# Designing a minibinder against a Lactococcus ArsC/Spx/MgsR family protein

A glutamate on a short loop, with a cysteine on one side and a second glutamate on the other, was the most distinctive residue of this site. Its carboxylate and the neighbouring backbone offered hydrogen-bond partners, while helices close by supplied nonpolar surface. The target was an ArsC/Spx/MgsR family protein from Lactococcus, and the binder was an 84-residue miniprotein that met it with four beta strands.

Target sequence: MITLISAKNNASVQKMKNWFIFYGLEFQEVNISSTPQDLKREQVIQMVGLCEEGFSDILSTRKRLPEHLEYWMAAFEDMSFNQAVSLIVDNPCVLCTPIAFDERRIQVGFNIDDMRKFIPDVHRKIVMKDKVTALRKLKIS

Starting binder sequence: MKEAIKKLKKGNVEIRISKKGNLISLYFEDGTIIRIWYKDKDDLAVFINSEKIKDEKFIEKLVEILKKFFTEEEVKEIIELIKQ

A model of the two together, with the target as the first chain:
């Protein structure tokens, strides 16, 4: 099951949702702008473990944060792993959005070429068929 | 800052290594990935995408790689966690 970390008023979130819908891929949404929001500790840990640079891959560098969060983010390098996870769970607004992940792969931000990682191998083989073959199949149906 | 330490080509093994802060990532040719967060003995996490950790020959090779970054005691702590 793909999990999509989303936020309201985010064009890239809508692009990523539209991409999953277009490819018929099911996803579970976690909207960090909603109250209450349902970001779980295990989801943060999963995302960090999927990322080459860990926490820095999922933390936003562009968002303006309340002053108290800016203080904690400046001290982030000195936090323990569990403190860092807890900060994110308690303050999901620090995350990049969108983020899509499952047990094997993660995508931070919408990039149409990078999204191909979520296409099952069978679907990728079908997409590479030439158009003549595809037209013959449509005529039979 | 991402820092790729080097490709290791020793014997029949080529490994890409990446380090960022407290996190070290090891990328093996067969697609095995091991990420180790180590700050101190009480702040250690390991992420693994493979069952190769049950292979004692693989563990012996991993120990030799980890000795390049950690003390002998730190390597023991990491291996104990991996084997849980």
């Amino acid at each position: 099951m793909i999990t999509l970390i989303s936020a309201k008023n985010n064009a890239s979130v809508q692009k990523m949702k539209n991409w999953f819908i277009f490819y018929g891929l099911e996803f579970q949404e976690v909207n960090i702008s909603s109250t209450p929001q349902d970001l779980k500790r295990e989801q943060v840990i999963q995302m960090v473990g999927l990322c080459e640079e860990g926490f820095s891959d999922i933390l936003s560098t562009r968002k303006r944060l309340p002053e108290h969060l800016e203080y904690w983010m400046a001290a982030f390098e000195d936090m323990s792993f569990n403190q860092a996870v807890s900060l994110i769970v308690d303050n999901p607004c620090v995350l990049c959005t969108p983020i899509a992940f499952d047990e094997r792969r993660i995508q931070v931000g919408f990039n149409i070429d990078d999204m191909r990682k979520f296409i099952p191998d069978v679907h990728r083989k079908i997409v590479m068929k030439d158009k003549v073959t595809a037209l013959r199949k449509l005529k039979i149906s | 800052m991402k820092e790729a330490i080097k490709k290791l080509k020793k014997g029949n093994v080529e490994i890409r290594i990446s380090k960022k802060g407290n996190l070290i990532s090891l990328y093996f040719e067969d697609g095995t990935i091991i990420r180790i967060w180590y700050k101190d003995k009480d702040d250690l996490a390991v992420f693994i995408n493979s069952e190769k950790i049950k292979d004692e020959k693989f563990i012996e090779k991993l120990v030799e790689i980890l000795k390049k970054f950690f003390t002998e005691e730190e390597v023991k702590e990491i291996i104990e966690l991996i084997k849980q």

Every structure and binding effect here was computed, so none should be taken as an experimental result.

That glutamate was the target's E52. At the start, the binder's R16, S25 and Y27 gathered around it, K20 and L23 lay against the target's E53, and R35 reached the backbone just before E52. The binder's W37, A45 and F47 covered a nonpolar patch around the target's F81, while K39 and D43 met the target's backbone from D78 to F81. Each variant carried one binder mutation and was compared with the working design, meaning the best one up to that point.

## Along the target's two loops

The verdict on D43T was that it seemed to hurt predicted binding badly. On strand 4, D43 had rested against the target's S80 and hydrogen-bonded to the backbone of F81. With threonine, the binder could not be placed reliably. Aspartate is well suited to accepting a hydrogen bond from a backbone NH, and a neutral, beta-branched side chain probably could not reproduce that geometry. D43 stayed.

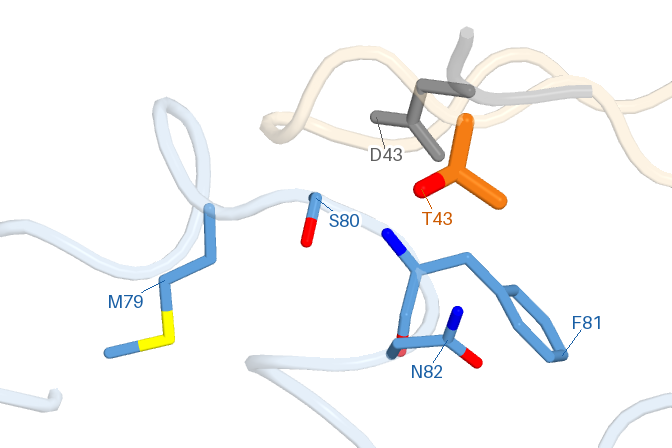
D43T laid onto the earlier pose near the target's M79, S80, F81 and N82, with the old side chain in gray, the new one in orange and target residues in blue. In every panel, a dashed line is a polar contact in that particular model; the discussion ignores those that don't recur across predictions.

With R35P, the binder was predicted to hold the target less tightly. R35, on strand 3, had touched the target's C51 and donated hydrogen bonds to the backbone of G49 and C51. The proline variant gave no dependable binding geometry. Losing arginine's reach and donors was a likely cause, and proline also tends to disrupt strands. The mutation was dropped.

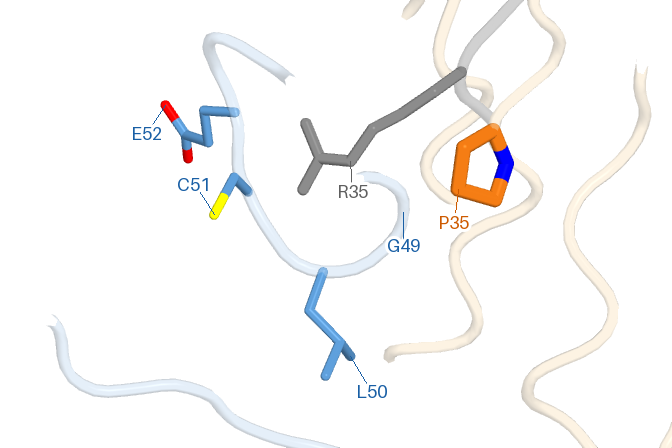
R35P beside the target's G49, L50, C51 and E52.

The modeled complex suggested that L23K loosened binding relative to the working design. L23, on strand 2, had lain against the target's E53, and the lysine variant's placement was uncertain. A positive charge beside a glutamate looks attractive on paper, but this position presumably needed nonpolar bulk against the loop. Leucine was retained.

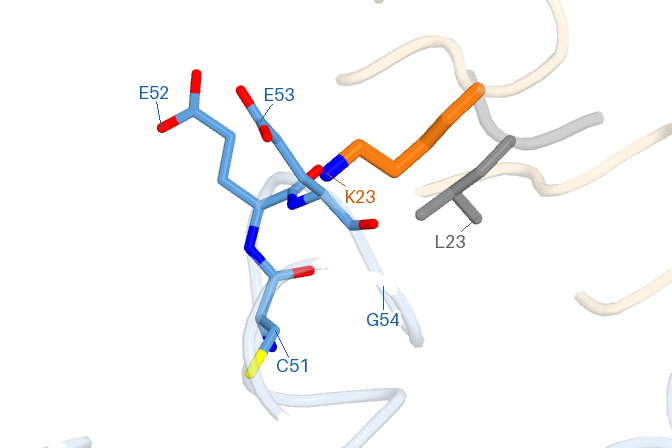
L23K laid onto the earlier pose, with the target's C51 through G54.

Versus the working design, K20M was predicted to bind about equally well. K20, on strand 1, had leaned on the target's E53, whereas methionine lay against E77 in a shifted pose. The binder's K19 gained a backbone hydrogen bond to E53, R16 came closer against E52, and K39 traded the backbone of the target's D78 for that of E77. A long, flexible side chain apparently served here even without a charge. With no clear gain, the mutation was not kept.

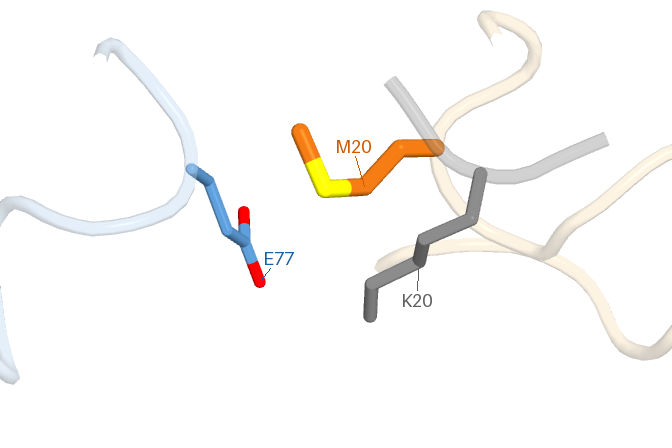
K20M near the target's E77, with the old binder laid onto the new pose.

As for K39E, it seemed to do serious harm to predicted binding. K39, on strand 3, had hydrogen-bonded to the backbone of the target's D78 and M79, and the variant found no trustworthy pose. Glutamate cannot donate to backbone carbonyls as lysine does, and it would also put negative charge near the target's E77 and D78. Lysine stayed.

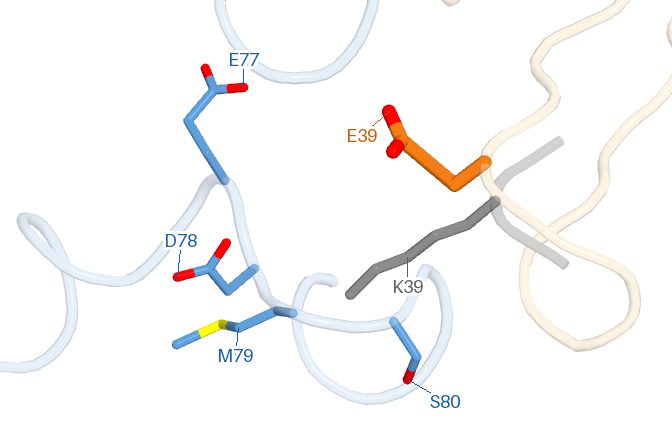
K39E laid onto the earlier pose, facing the target's E77, D78, M79 and S80.

With R16M, the modeled binder appeared to bind less tightly. R16, on strand 1, had formed a salt bridge with the target's E52, and the methionine variant could not be positioned with confidence. The lost charge pair may have mattered in this background, but the result could equally have reflected a poor fit for methionine. The starting sequence remained the working design.

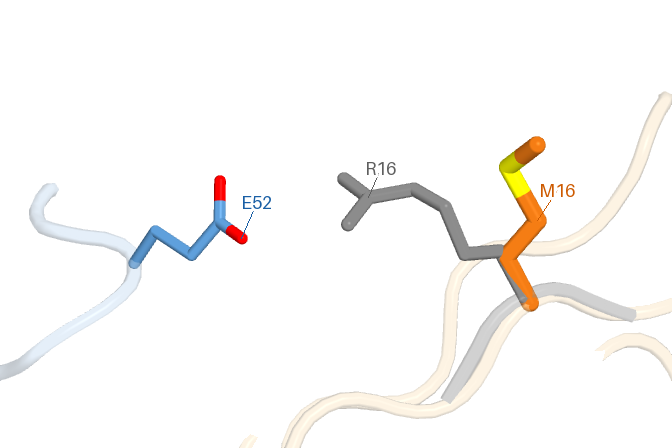
R16M laid onto the earlier pose next to the target's E52.

## The nonpolar side chains of strands 2 and 4

The modeling suggested that F47L loosened binding greatly. On strand 4, F47 had nestled against the target's I45, G49 and F81, and with leucine no reliable complex emerged. Glycine leaves room for a broad ring to approach a helix, and F81 offered an aromatic partner. Leucine, although hydrophobic, was probably too small to span that surface. F47 was kept.

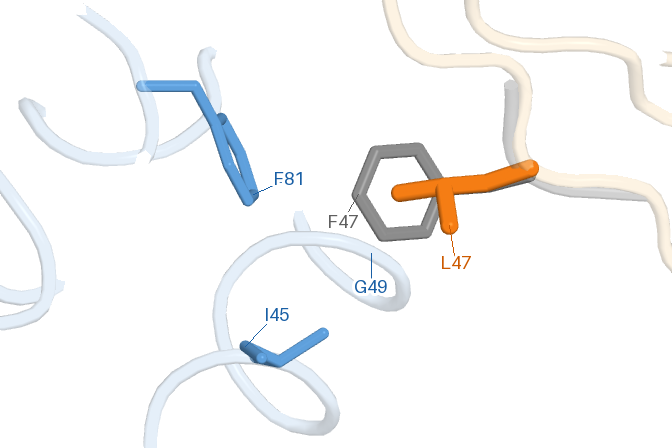
F47L laid onto the earlier pose, with the target's I45, G49 and F81.

Against the working design, L23F was predicted to bind better. Where leucine had touched only the target's E53, phenylalanine spread across E52, E53 and G54. The pose shifted too: the binder's K20 left E53 to form a salt bridge with the target's E77, and K39 exchanged the backbone of D78 for that of E77. The flat ring likely covered the loop's backbone and side-chain carbons more fully, showing that an acidic loop can still offer useful packing surface. L23F entered the working design.

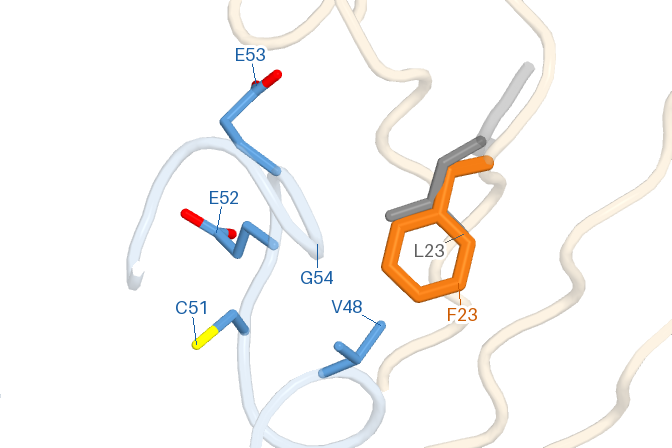
L23F with the target's V48, C51, E52, E53 and G54.

The call on L44A was that it seemed to help predicted binding. L44, on strand 4, had made no consistent contact with the target, and alanine only grazed the target's K139. Trimming the side chain may have eased the approach of that part of the target, but so faint a contact did not explain the gain. L44A was carried forward alongside L23F.

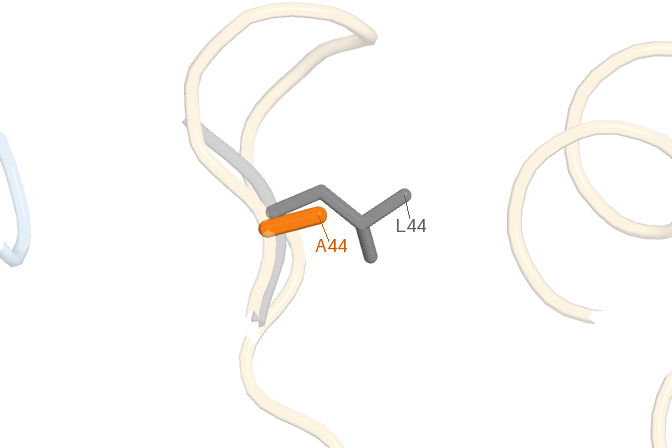
L44A with the old binder laid onto the new pose and no target residue close enough to be drawn.

## Around E52 and E77

With K20N, the binder was predicted to bind far less tightly. K20 had by now been lying along the target's E77 and forming a salt bridge with it. Asparagine hardly reached E77, and the binder's R16 also lost its close packing against E52. Since uncharged methionine had been tolerated earlier, the loss of length and aliphatic surface was a likelier explanation than charge alone, although the backgrounds differed. Lysine stayed.

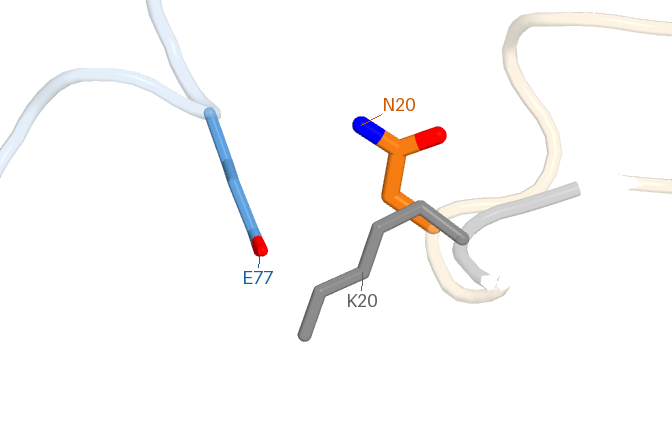
K20N beside the target's E77.

The calculations indicated that R35H weakened binding sharply. In the working design, R35 had hydrogen-bonded to the backbone of the target's G49 and rested against C51 and E52. Histidine left the binder without a credible placement. It does not disrupt a strand as proline does, so the two results together pointed to a need for arginine's long reach and hydrogen-bond donors. The variant was discarded.

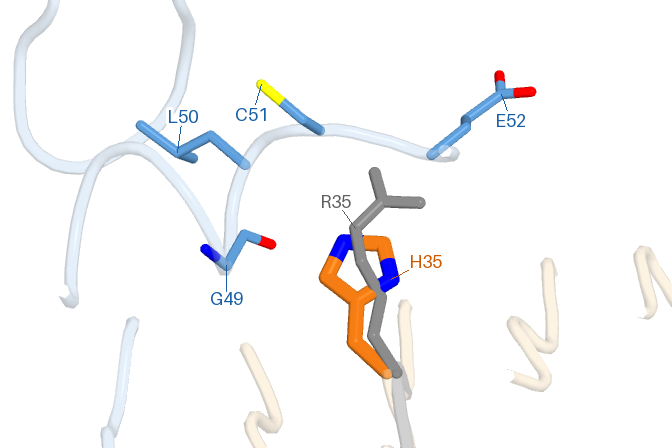
R35H laid onto the earlier pose, with the target's G49 through E52.

Compared with the working design, R16A was expected to bind about as well. Alanine still touched the target's E52 but gave up the salt bridge, and in a shifted pose the binder's K7 formed one with E52 instead. That substitute may have offset the loss. Arginine itself was therefore dispensable in this background, and the earlier methionine result could not be read as showing otherwise. R16A offered no advantage and was not adopted.

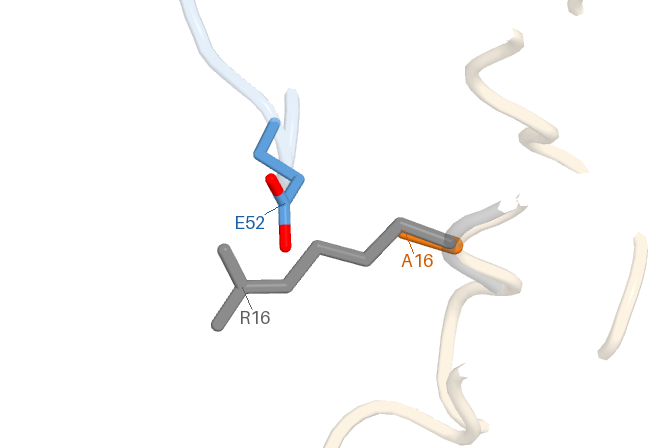
R16A next to the target's E52.

The verdict on Y27K: it seemed to hurt predicted binding severely. Y27, on strand 2, had both lain against the target's E52 and hydrogen-bonded to it. The lysine variant had no well-defined pose. Lysine could in principle pair with a glutamate, but it probably could not replace a rigid ring that supplied packing and a well-placed hydroxyl together. Y27 stayed.

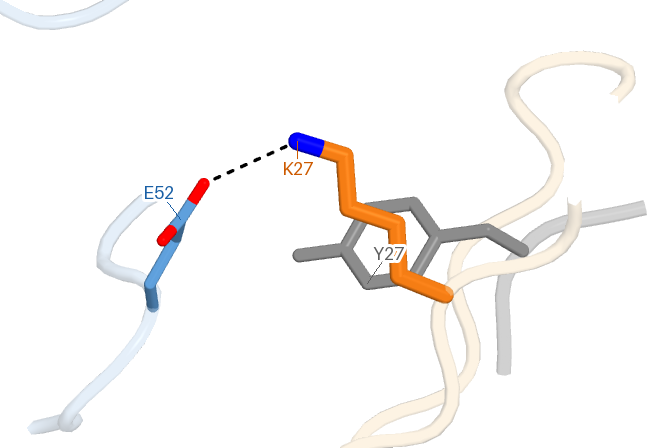
Y27K beside the target's E52.

With E14L, the binder was predicted to bind much more tightly. Position 14 sat in a binder loop, and neither glutamate nor leucine made steady contact with the target. The changes came elsewhere. The binder's S18 now touched and hydrogen-bonded to the target's E52, R16 packed less against E52, and K20 returned to E53, giving up its contact and salt bridge with E77. Removing a negative charge may have suited this acidic site, or leucine may have steadied the start of strand 1, but the contacts did not establish the cause. E14L joined L23F and L44A in the working design.

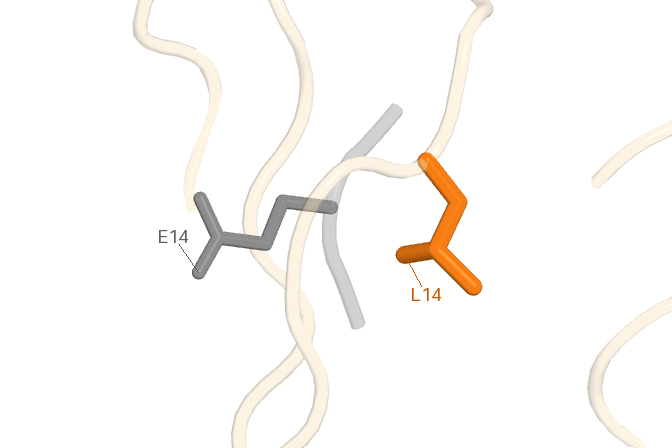
E14L, with no target residue near enough to be drawn.

## The acidic loops and the target's C-terminal end

The modeled complex suggested that K39N loosened binding considerably. K39 had been hydrogen-bonding to the backbone of the target's D78 and M79, whereas asparagine kept only M79. The pose moved, and the binder's N22 picked up hydrogen bonds to the target's E77, while R35 lost one to the backbone of L50. The new bonds evidently did not compensate. A short, neutral donor seemed a poor stand-in for lysine, and the mutation was dropped.

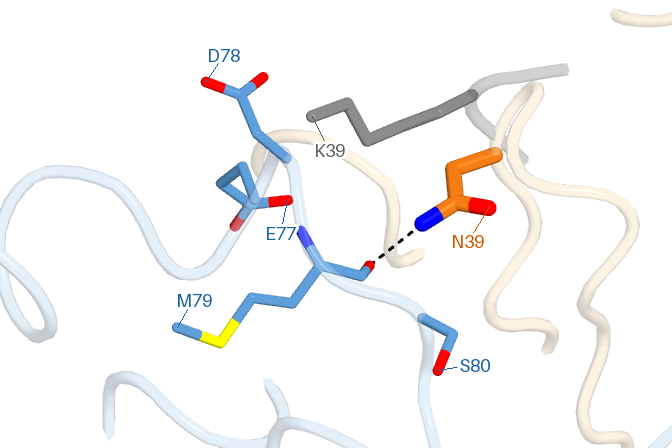
K39N with the target's E77, D78, M79 and S80.

Versus the working design, F23K was predicted to bind far worse. F23 had been covering the target's V48, E52, E53 and G54, and with lysine the binder's position became uncertain. This matched the earlier L23K result. Taken together, the variants suggested that position 23 preferred a broad nonpolar face, whatever the charges nearby. Phenylalanine was retained.

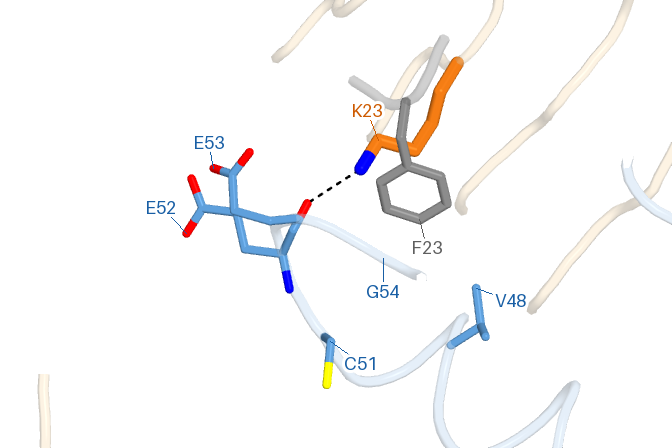
F23K with the target's V48 and C51 through G54.

As for D42Y, it seemed to make little difference to predicted binding. D42, in a binder loop, had only brushed the target's K139 and S141, and tyrosine made no lasting contact. This position probably lay too far out on the rim for a ring to find anything to cover. The working design was unchanged.

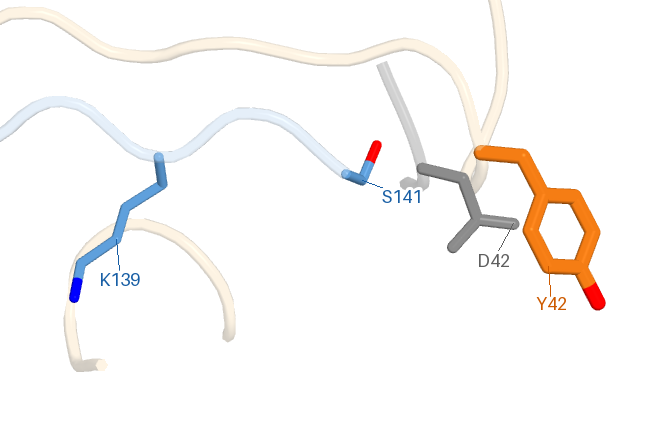
D42Y near the target's K139 and S141.

With K39M, the modeled binder appeared to bind much less tightly. In place of lysine's hydrogen bonds to the backbone of the target's D78 and M79, there was no reliable pose at all. Methionine has similar length but no charged, donating tip. Along with the glutamate and asparagine variants, this suggested that position 39 needed reach and a positively charged donor together. K39 stayed.

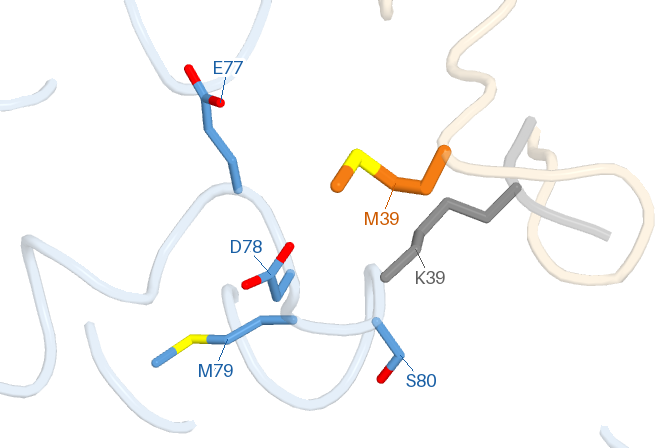
K39M laid onto the earlier pose, with the target's E77 through S80.

## The whole interface

The best design overall carried E14L, L23F and L44A. It was predicted to bind far better than the starting design, and its interface was modeled with confidence. In that complex, the binder's A44 made a backbone-to-backbone hydrogen bond with the target's K139, and A45 touched the target's L138 as well as F81.

Final binder sequence: MKEAIKKLKKGNVLIRISKKGNFISLYFEDGTIIRIWYKDKDDAAVFINSEKIKDEKFIEKLVEILKKFFTEEEVKEIIELIKQ

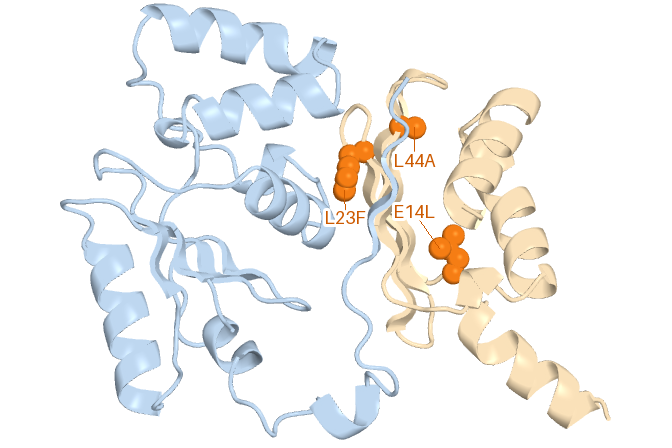
The whole final complex, with the target in pale blue, the binder in pale orange and the side chains that differ from the start as orange spheres.

Overall, the predictions favored a binder that paired aromatic packing with well-placed hydrogen bonds. The target's E52 loop was best served by the binder's F23 lying across it and Y27 bonding to the carboxylate. Exposed target backbone called for long, positively charged donors, R35 at G49 to C51 and K39 at D78 and M79, with D43 as a short acceptor at F81. The target's I45, G49 and F81 favored a full aromatic ring at binder position 47. The binder's S18, S25, W37 and A45 also made contacts but were never varied.

Among the other binder positions, the predictions favored a long side chain at 20, alanine over leucine at 44, and leucine over glutamate at 14. Position 42 accepted tyrosine, and 16 tolerated alanine in one background but not methionine in another. The changes to avoid were shortening or neutralizing the donors at 35 and 39, swapping D43 for threonine, shrinking F47, and putting lysine at 23 or 27 simply because the target's loop was acidic.